The target is a GAF domain-containing protein from Kineococcus.

Target sequence: MPAAPAHRDEPRRLASLHELDVDATSADVELRALATDAARALGMPAALISMVDGDRQWFAARRGLGGVIGYDVAQTPREVSFCAHVVAAEHAIAVPDATHDQRFADNALVTGPEHLRAYAGAPILDGDGLPLGALCVLDREPRDLDETALAVLGELAASVSEVLRRHRSPRGGATGGPDRRA

Starting minibinder sequence: SLEEFVEKYLEEYKKKRGDNPPFLKVLRKQLLDNGIENPEEFTRREILSKLVDWLVKKREEKQ

Computed backbone of the complex, before any changes:
Amino acid sequence: MPAAPAHRDEPRRLASLHELDVDATSADVELRALATDAARALGMPAALISMVDGDRQWFAARRGLGGVIGYDVAQTPREVSFCAHVVAAEHAIAVPDATHDQRFADNALVTGPEHLRAYAGAPILDGDGLPLGALCVLDREPRDLDETALAVLGELAASVSEVLRRHRSPRGGATGGPDRRA
Amino acid sequence: SLEEFVEKYLEEYKKKRGDNPPFLKVLRKQLLDNGIENPEEFTRREILSKLVDWLVKKREEKQ
């Protein structure tokens, strides 16, 4: 099963990711609102703000995930992440039906009981333009992905990027320890 | 691609107005094209919220 390749500047990308402080209460409220708006904009039941770390993706915000994949979790292995493909590609990805996309047709979330079908994700960038993850929407059903709604998803992802830029550690590493939300 | 759409929209808008438009101007253009009036009176977050509401309404009208 082909996982997404590592980003072309993975060490620098990971260092930037580890400077984030997403535990701030005001960031949490804004991020949940943006994820909700993404789900509404695409007419899809689930949205995630997924941060793509070295070996996992973890969710800075999530809604409706349990209704789509059958369970609710704060992270997954990176190998099954669609958002890792957005990070590697450095652009938005739209997948109306993952069973018809050679990048994803054999992904465990597609072939397994999770039954993932539709995906759209737009990159979340740091201040230097390095991709940290994606704002994405998910569905068990195939979806026609409207071009205007995809453009709005991109703008919502830019808002996520702005929120995260406001919530970086002053010392650039305070959140790099093992105490990440799982 | 989404990035190509945004870049082309910014270039077209800049040529039309002579400004270096922020991404907010792109959102404002899309609001105008989709029937949202007087976008200059709103913040970027308010414009995005209106676009989302419009997309929801448009989808409901097609059902």

All structures and binding outcomes here are computed predictions, and none has been measured.

## Round 1: F23H+R45I

In the starting design, which is the first parent, F23 on binder helix 2 grazes the target's E155. R45 on helix 3 rests against target L34 and forms a salt bridge with D37. The pair of substitutions is expected to hurt, and the parent stays. The variant cannot be placed reliably on the target. Either a more polar ring at 23 or the loss of charge at 45 could be responsible.

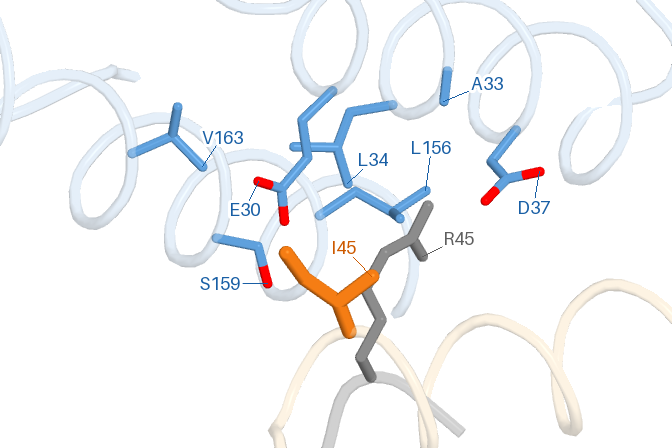
R45I is shown near target L34 and D37, with the old side chain in gray, the new one in orange and target residues in blue. Dashes in these pictures mark polar contacts in a single prediction; the text follows the consensus of the predictions, so the two can differ.

## Round 2: E3G

E3, near the start of binder helix 1, has no lasting contact with the target. Glycine is expected to make no real difference and is not kept. It makes no contact either, and any cost to helix stability is probably small this near the chain's end.

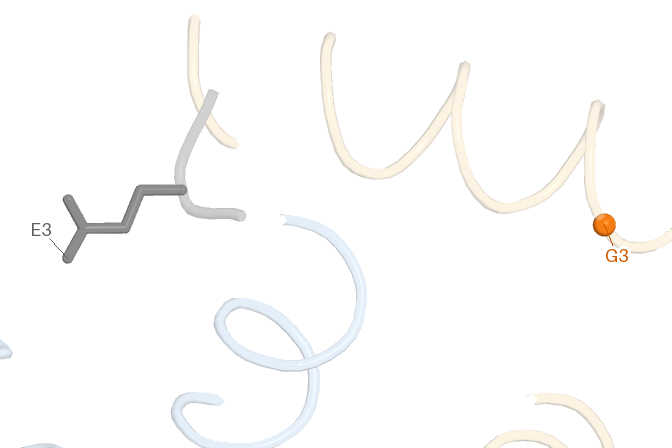
E3G is shown with the old binder laid onto the new pose and no target residue close enough to draw.

## Round 3: R45Q

This substitution changes only R45, the binder's contact with target L34 and D37. Predicted binding stays about level, so the parent is retained. Q45 only brushes L34, D37 and S159, while the binder shifts and its W54 meets target T148. The salt bridge seems dispensable here, perhaps because the new contact compensates.

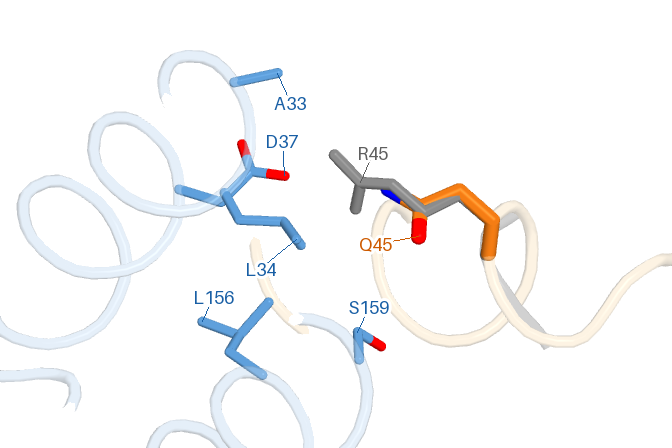
R45Q is shown beside target L34, D37 and S159.

## Round 4: L55V

L55, on binder helix 3, sits against target A41, T148, A149 and V152. Valine is expected to hurt and is set aside. The variant's placement is uncertain. Valine is shorter and less suited to a helix, so it may fill this largely nonpolar patch poorly.

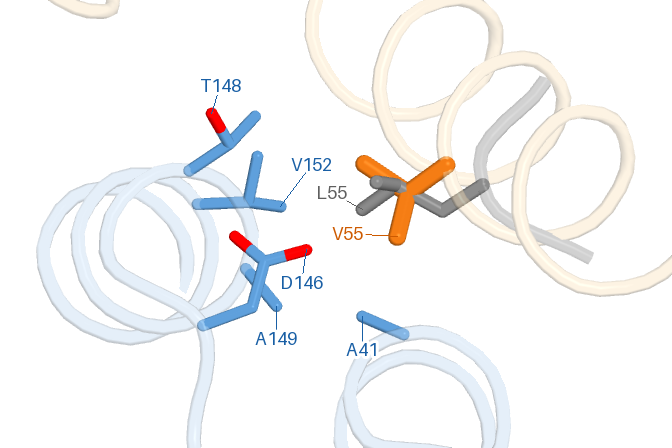
L55V is shown among target A41, T148, A149 and V152.

## Round 5: F5K

F5, on binder helix 1, leans on target A151. Lysine is expected to help greatly, and this variant becomes the parent. K5 has no steady target contact, but the binder shifts and its R44 gains a salt bridge with target E162. The benefit looks indirect: removing the ring may let the binder settle into a better position.

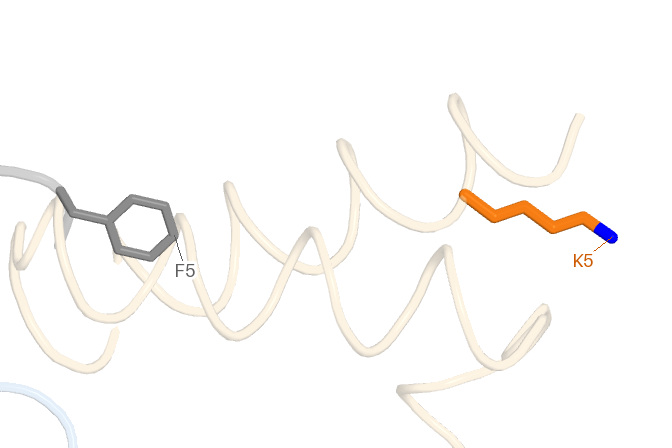
F5K is shown with the old binder laid onto the new pose and no target residue within drawing range.

## Round 6: V52I

V52, in the middle of binder helix 3, lies against target D37, R40 and A41. The change is expected to hurt, so valine stays. I52 keeps those neighbours and reaches target L156, which the binder's L48 no longer contacts. Although binder R44 gains a hydrogen bond to the backbone of target E155, the extra methyl group may crowd an already snug fit.

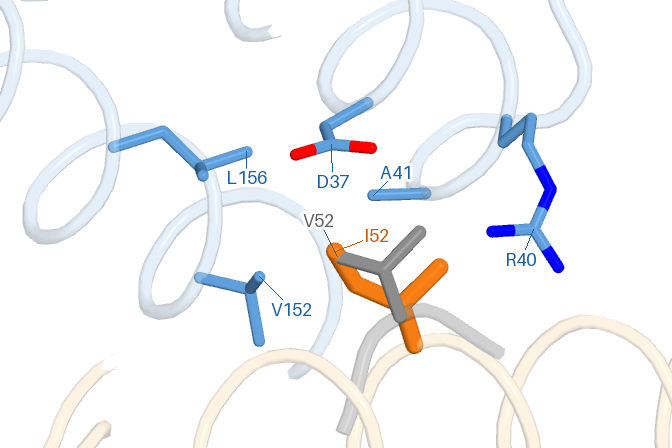
V52I is shown with target D37, R40, A41 and L156.

## Round 7: V26R

V26, on binder helix 2, rests on target T148. Arginine is expected to hurt badly and is dropped. R26 hardly reaches T148, and a hydrogen bond gained between binder R44 and the backbone of target E155 does not make up for it. A long, charged side chain probably cannot reproduce valine's compact, nonpolar contact.

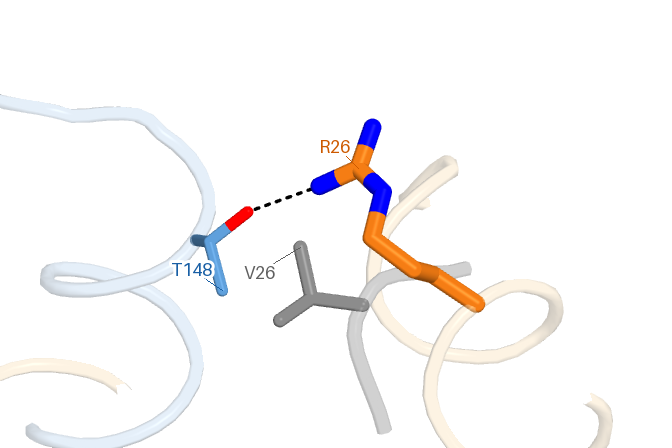
V26R is shown near target T148, with the old binder laid onto the new pose.

## Round 8: L48A+R59K

On binder helix 3, L48 lies against target E155 and L156, and R59 hydrogen-bonds to the backbone of target R40 and A41. Together the substitutions are expected to hurt severely, and neither is kept. A48 makes only slight contact with L156, K59 keeps just the bond to A41, and binder R17 gains a salt bridge with E155. A cavity left by the leucine is a plausible cause, though the pair does not separate the effects.

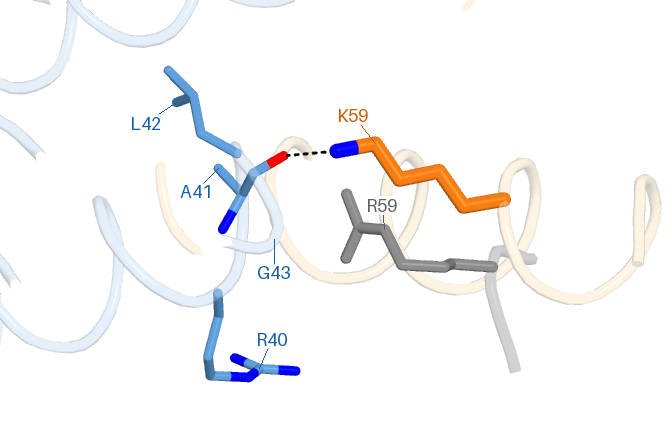
R59K is shown beside target R40, A41, L42 and G43.

## Round 9: R17Y

In the parent, R17 on binder helix 1 has no persistent target contact. Tyrosine is expected to help, and it joins K5 in the new parent. Y17 also lacks a steady contact, but binder P22 now meets target A151. The substitution may adjust how helix 2 is presented, although the contacts do not establish this.

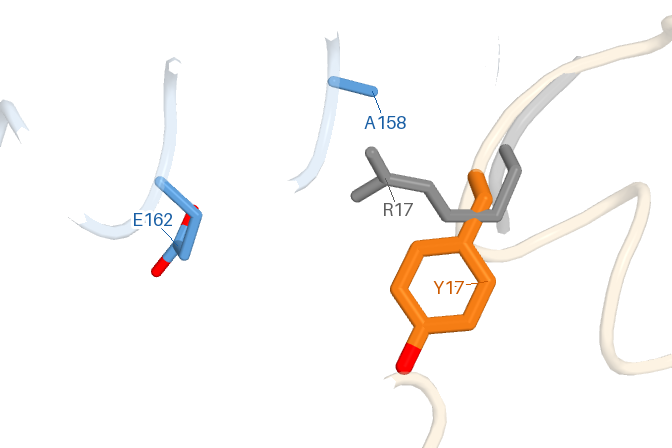
R17Y is shown near target A158 and E162.

## Round 10: R59Q

Binder R59 donates hydrogen bonds to the backbone of target R40 and A41. With glutamine, binding is expected to be much the same, and the parent stands. Q59 only skims A41 and G43. Binder R44 gains hydrogen bonds to target S159 and the E155 backbone, while P22 loses A151. The bonds from R59 may be worth little, since water can also satisfy exposed backbone groups.

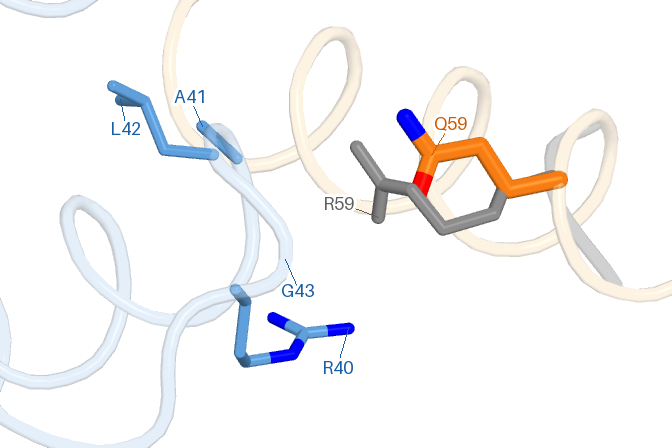
R59Q is shown next to target R40, A41 and G43.

## Round 11: L55P

In the current parent, binder L55 makes only light contact with target V152. Proline is expected to hurt a great deal and is not carried forward. No dependable bound arrangement emerges. Proline lacks the backbone NH that a helix needs, so it likely distorts helix 3. Both replacements tried here form helices less readily than leucine.

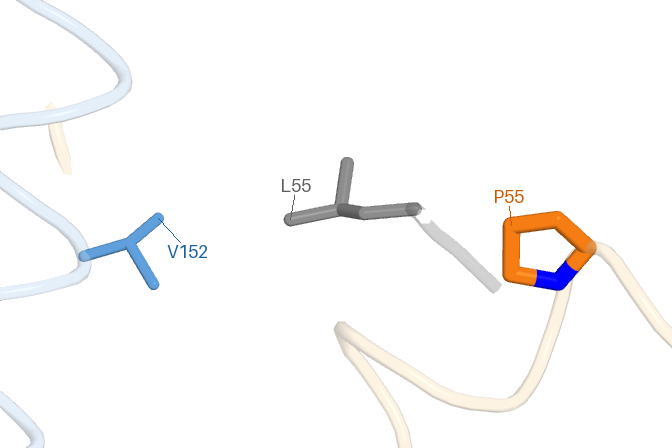
L55P is shown near target V152, with the variant laid onto the earlier design's pose.

## Round 12: Y13I

Y13, on binder helix 1, hydrogen-bonds to target E155. Replacing it is expected to hurt, and tyrosine remains. I13 has no stable contact with the target. Isoleucine has neither the reach nor the hydroxyl to engage the glutamate, which probably explains the loss.

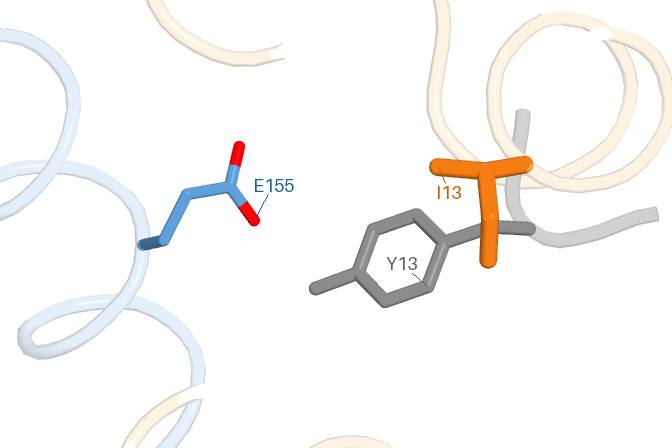
Y13I is shown with target E155.

## Round 13: R59A

Alanine removes the binder side chain that bonds to the backbone of target R40 and A41. This is expected neither to help nor to hurt, and the parent is unchanged. A59 makes no lasting contact. With glutamine also tolerated, position 59 appears to contribute little, which points to L48A as the likelier cause of the loss in round 8.

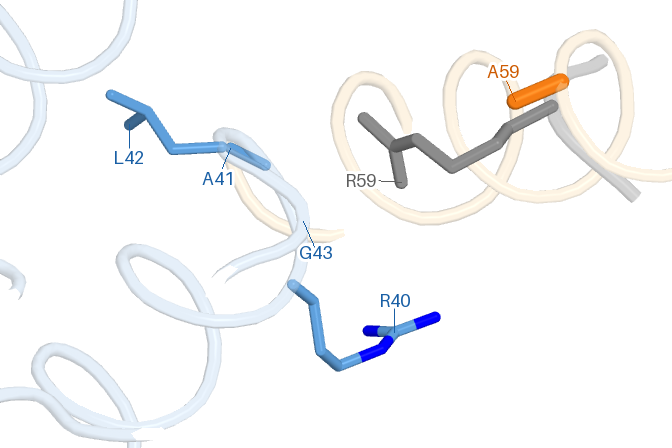
R59A is shown alongside target R40, A41 and G43.

## Round 14: F23L

Binder F23 now sits against target A151, V152 and E155. Leucine is expected to hurt, so phenylalanine is retained. L23 touches the same residues, and binder L55 gains target A41, T148 and A149, but P22 loses A151. The broad, flat ring probably covers this stretch of target helix better than a smaller aliphatic group does.

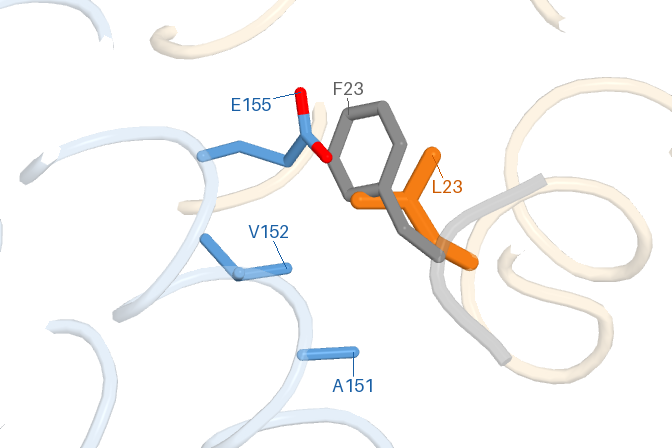
F23L is shown against target A151, V152 and E155.

## Round 15: Q30M+L32I

Neither Q30 nor L32, both on binder helix 2, has a steady target contact. The pair is expected to help, and both enter the parent. The new residues also stay off the target. Elsewhere, binder R44 gains hydrogen bonds to target S159 and the E155 backbone, and L55 settles against V152, while R45 loses a salt bridge with target E30. Altered packing within the binder may be the reason, but neither substitution can be credited alone.

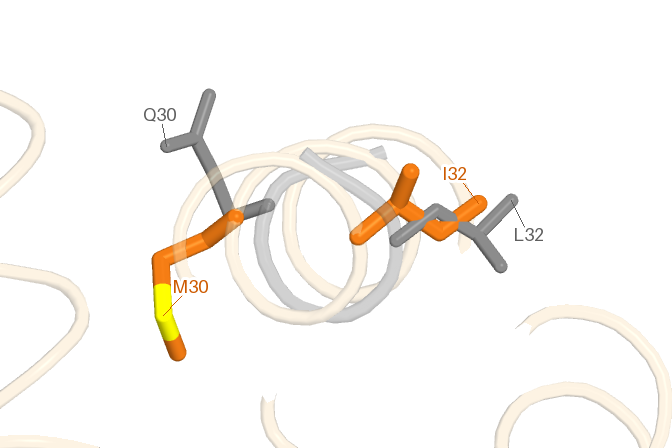
Q30M+L32I is shown with no target residue near enough to draw.

## Round 16: F23I+R44I

Binder F23 covers target A151, V152 and E155. R44, on helix 3, forms salt bridges with target E155 and E162 and hydrogen bonds to S159 and the E155 backbone. The combination is expected to hurt sharply and is discarded. Where the variant would sit is unclear. Isoleucine cannot supply arginine's polar bonds, but the loss of the ring at 23 could also account for the result.

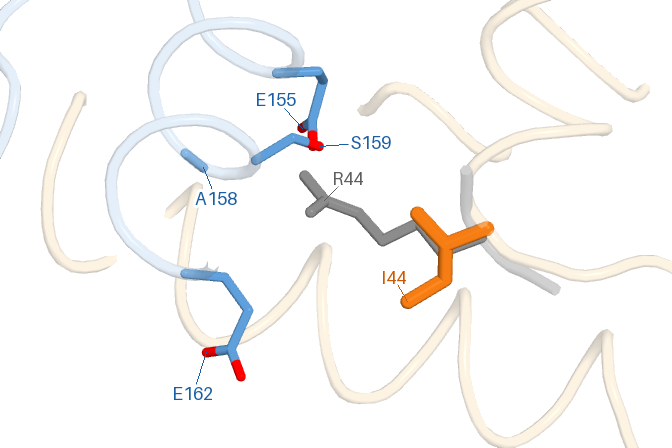
R44I is shown facing target E155, A158, S159 and E162.

## Round 17: F23K+V52A

Binder F23 contacts target A151, V152 and E155, while V52 contacts D37, R40 and A41 on another target helix. These substitutions are expected to hurt heavily, and the parent stays. The prediction settles on no trustworthy placement. Lysine puts a charge on a mostly nonpolar patch and alanine may leave a gap, but their shares of the loss are unknown.

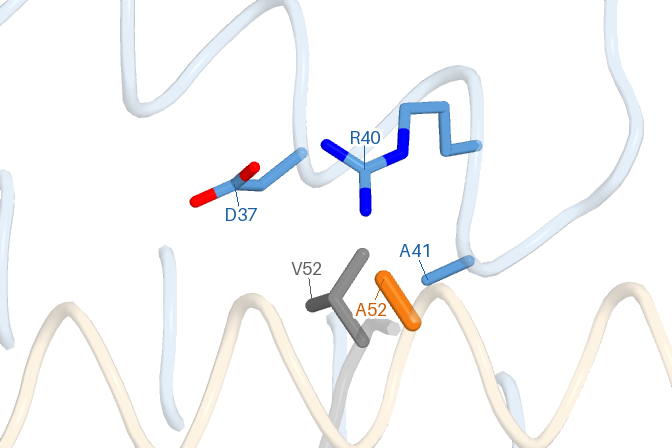
V52A is shown beside target D37, R40 and A41.

## Round 18: F23I

Isoleucine alone replaces the binder ring that lies over target A151, V152 and E155. It is expected to hurt greatly and is not adopted. The binder shifts, and I23 contacts T148 instead. Binder Y13 and N20 lose their hydrogen bonds to target E155, and P22 loses E147. The ring appears to hold this whole region in register. Since F23I is so costly alone, round 16 does not reveal how much R44 matters.

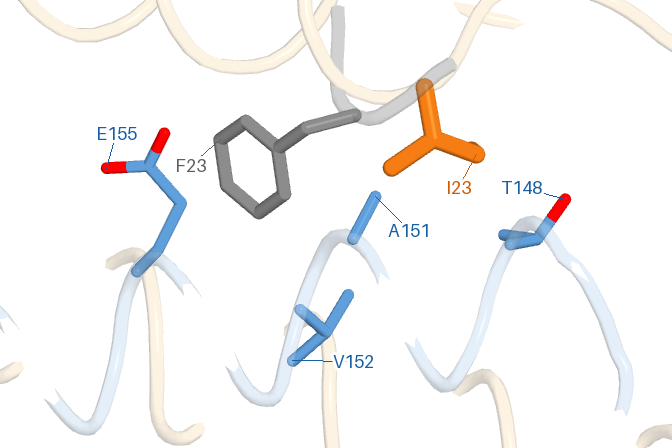
F23I is shown with target T148, A151, V152 and E155.

## What the predictions favor

The best design is the parent from round 15, carrying F5K+R17Y+Q30M+L32I. It is predicted to bind far better than the start, with a confidently modelled interface.

Final sequence: SLEEKVEKYLEEYKKKYGDNPPFLKVLRKMLIDNGIENPEEFTRREILSKLVDWLVKKREEKQ

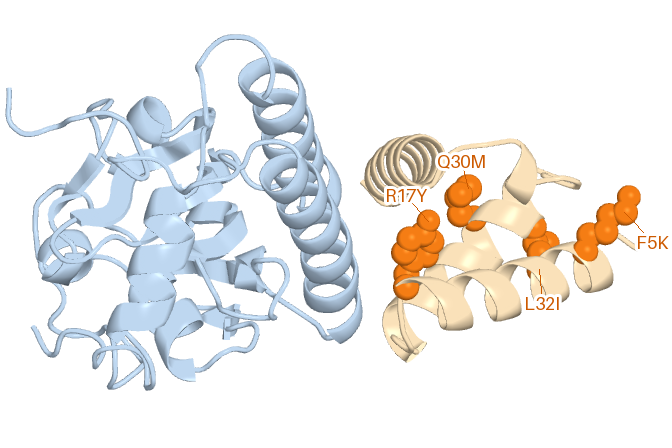
The final complex is shown with the target in pale blue, the binder in pale orange and the side chains that differ from the start as orange spheres.

The predictions favor closely fitted nonpolar side chains over the target helices bearing D37 to A41 and T148 to L156. On the binder, that means phenylalanine at 23 against A151, V152 and E155, and a compact residue such as valine at 26 against T148. Helix 3 does best with valine at 52 and a helix-friendly leucine at 55. Leucine at 48 probably matters too, though it was changed only in a pair.

The target's acidic E155 appears to want hydrogen-bond donors, supplied by binder Y13, N20 and R44, with R44 also reaching S159 and E162. Of these, only Y13 was changed alone, and its removal is predicted to weaken binding. Binder R45 and R59 make polar contacts but tolerated replacement, and the salt bridge from binder D53 to target R40 is untested.

The predictions disfavor smaller aliphatic residues at 23, arginine at 26, extra bulk at 52, and valine or proline at 55. Lysine is preferred to phenylalanine at 5. None of the retained substitutions makes a steady target contact, which suggests that gains on this target can come from residues that help position the contacting side chains.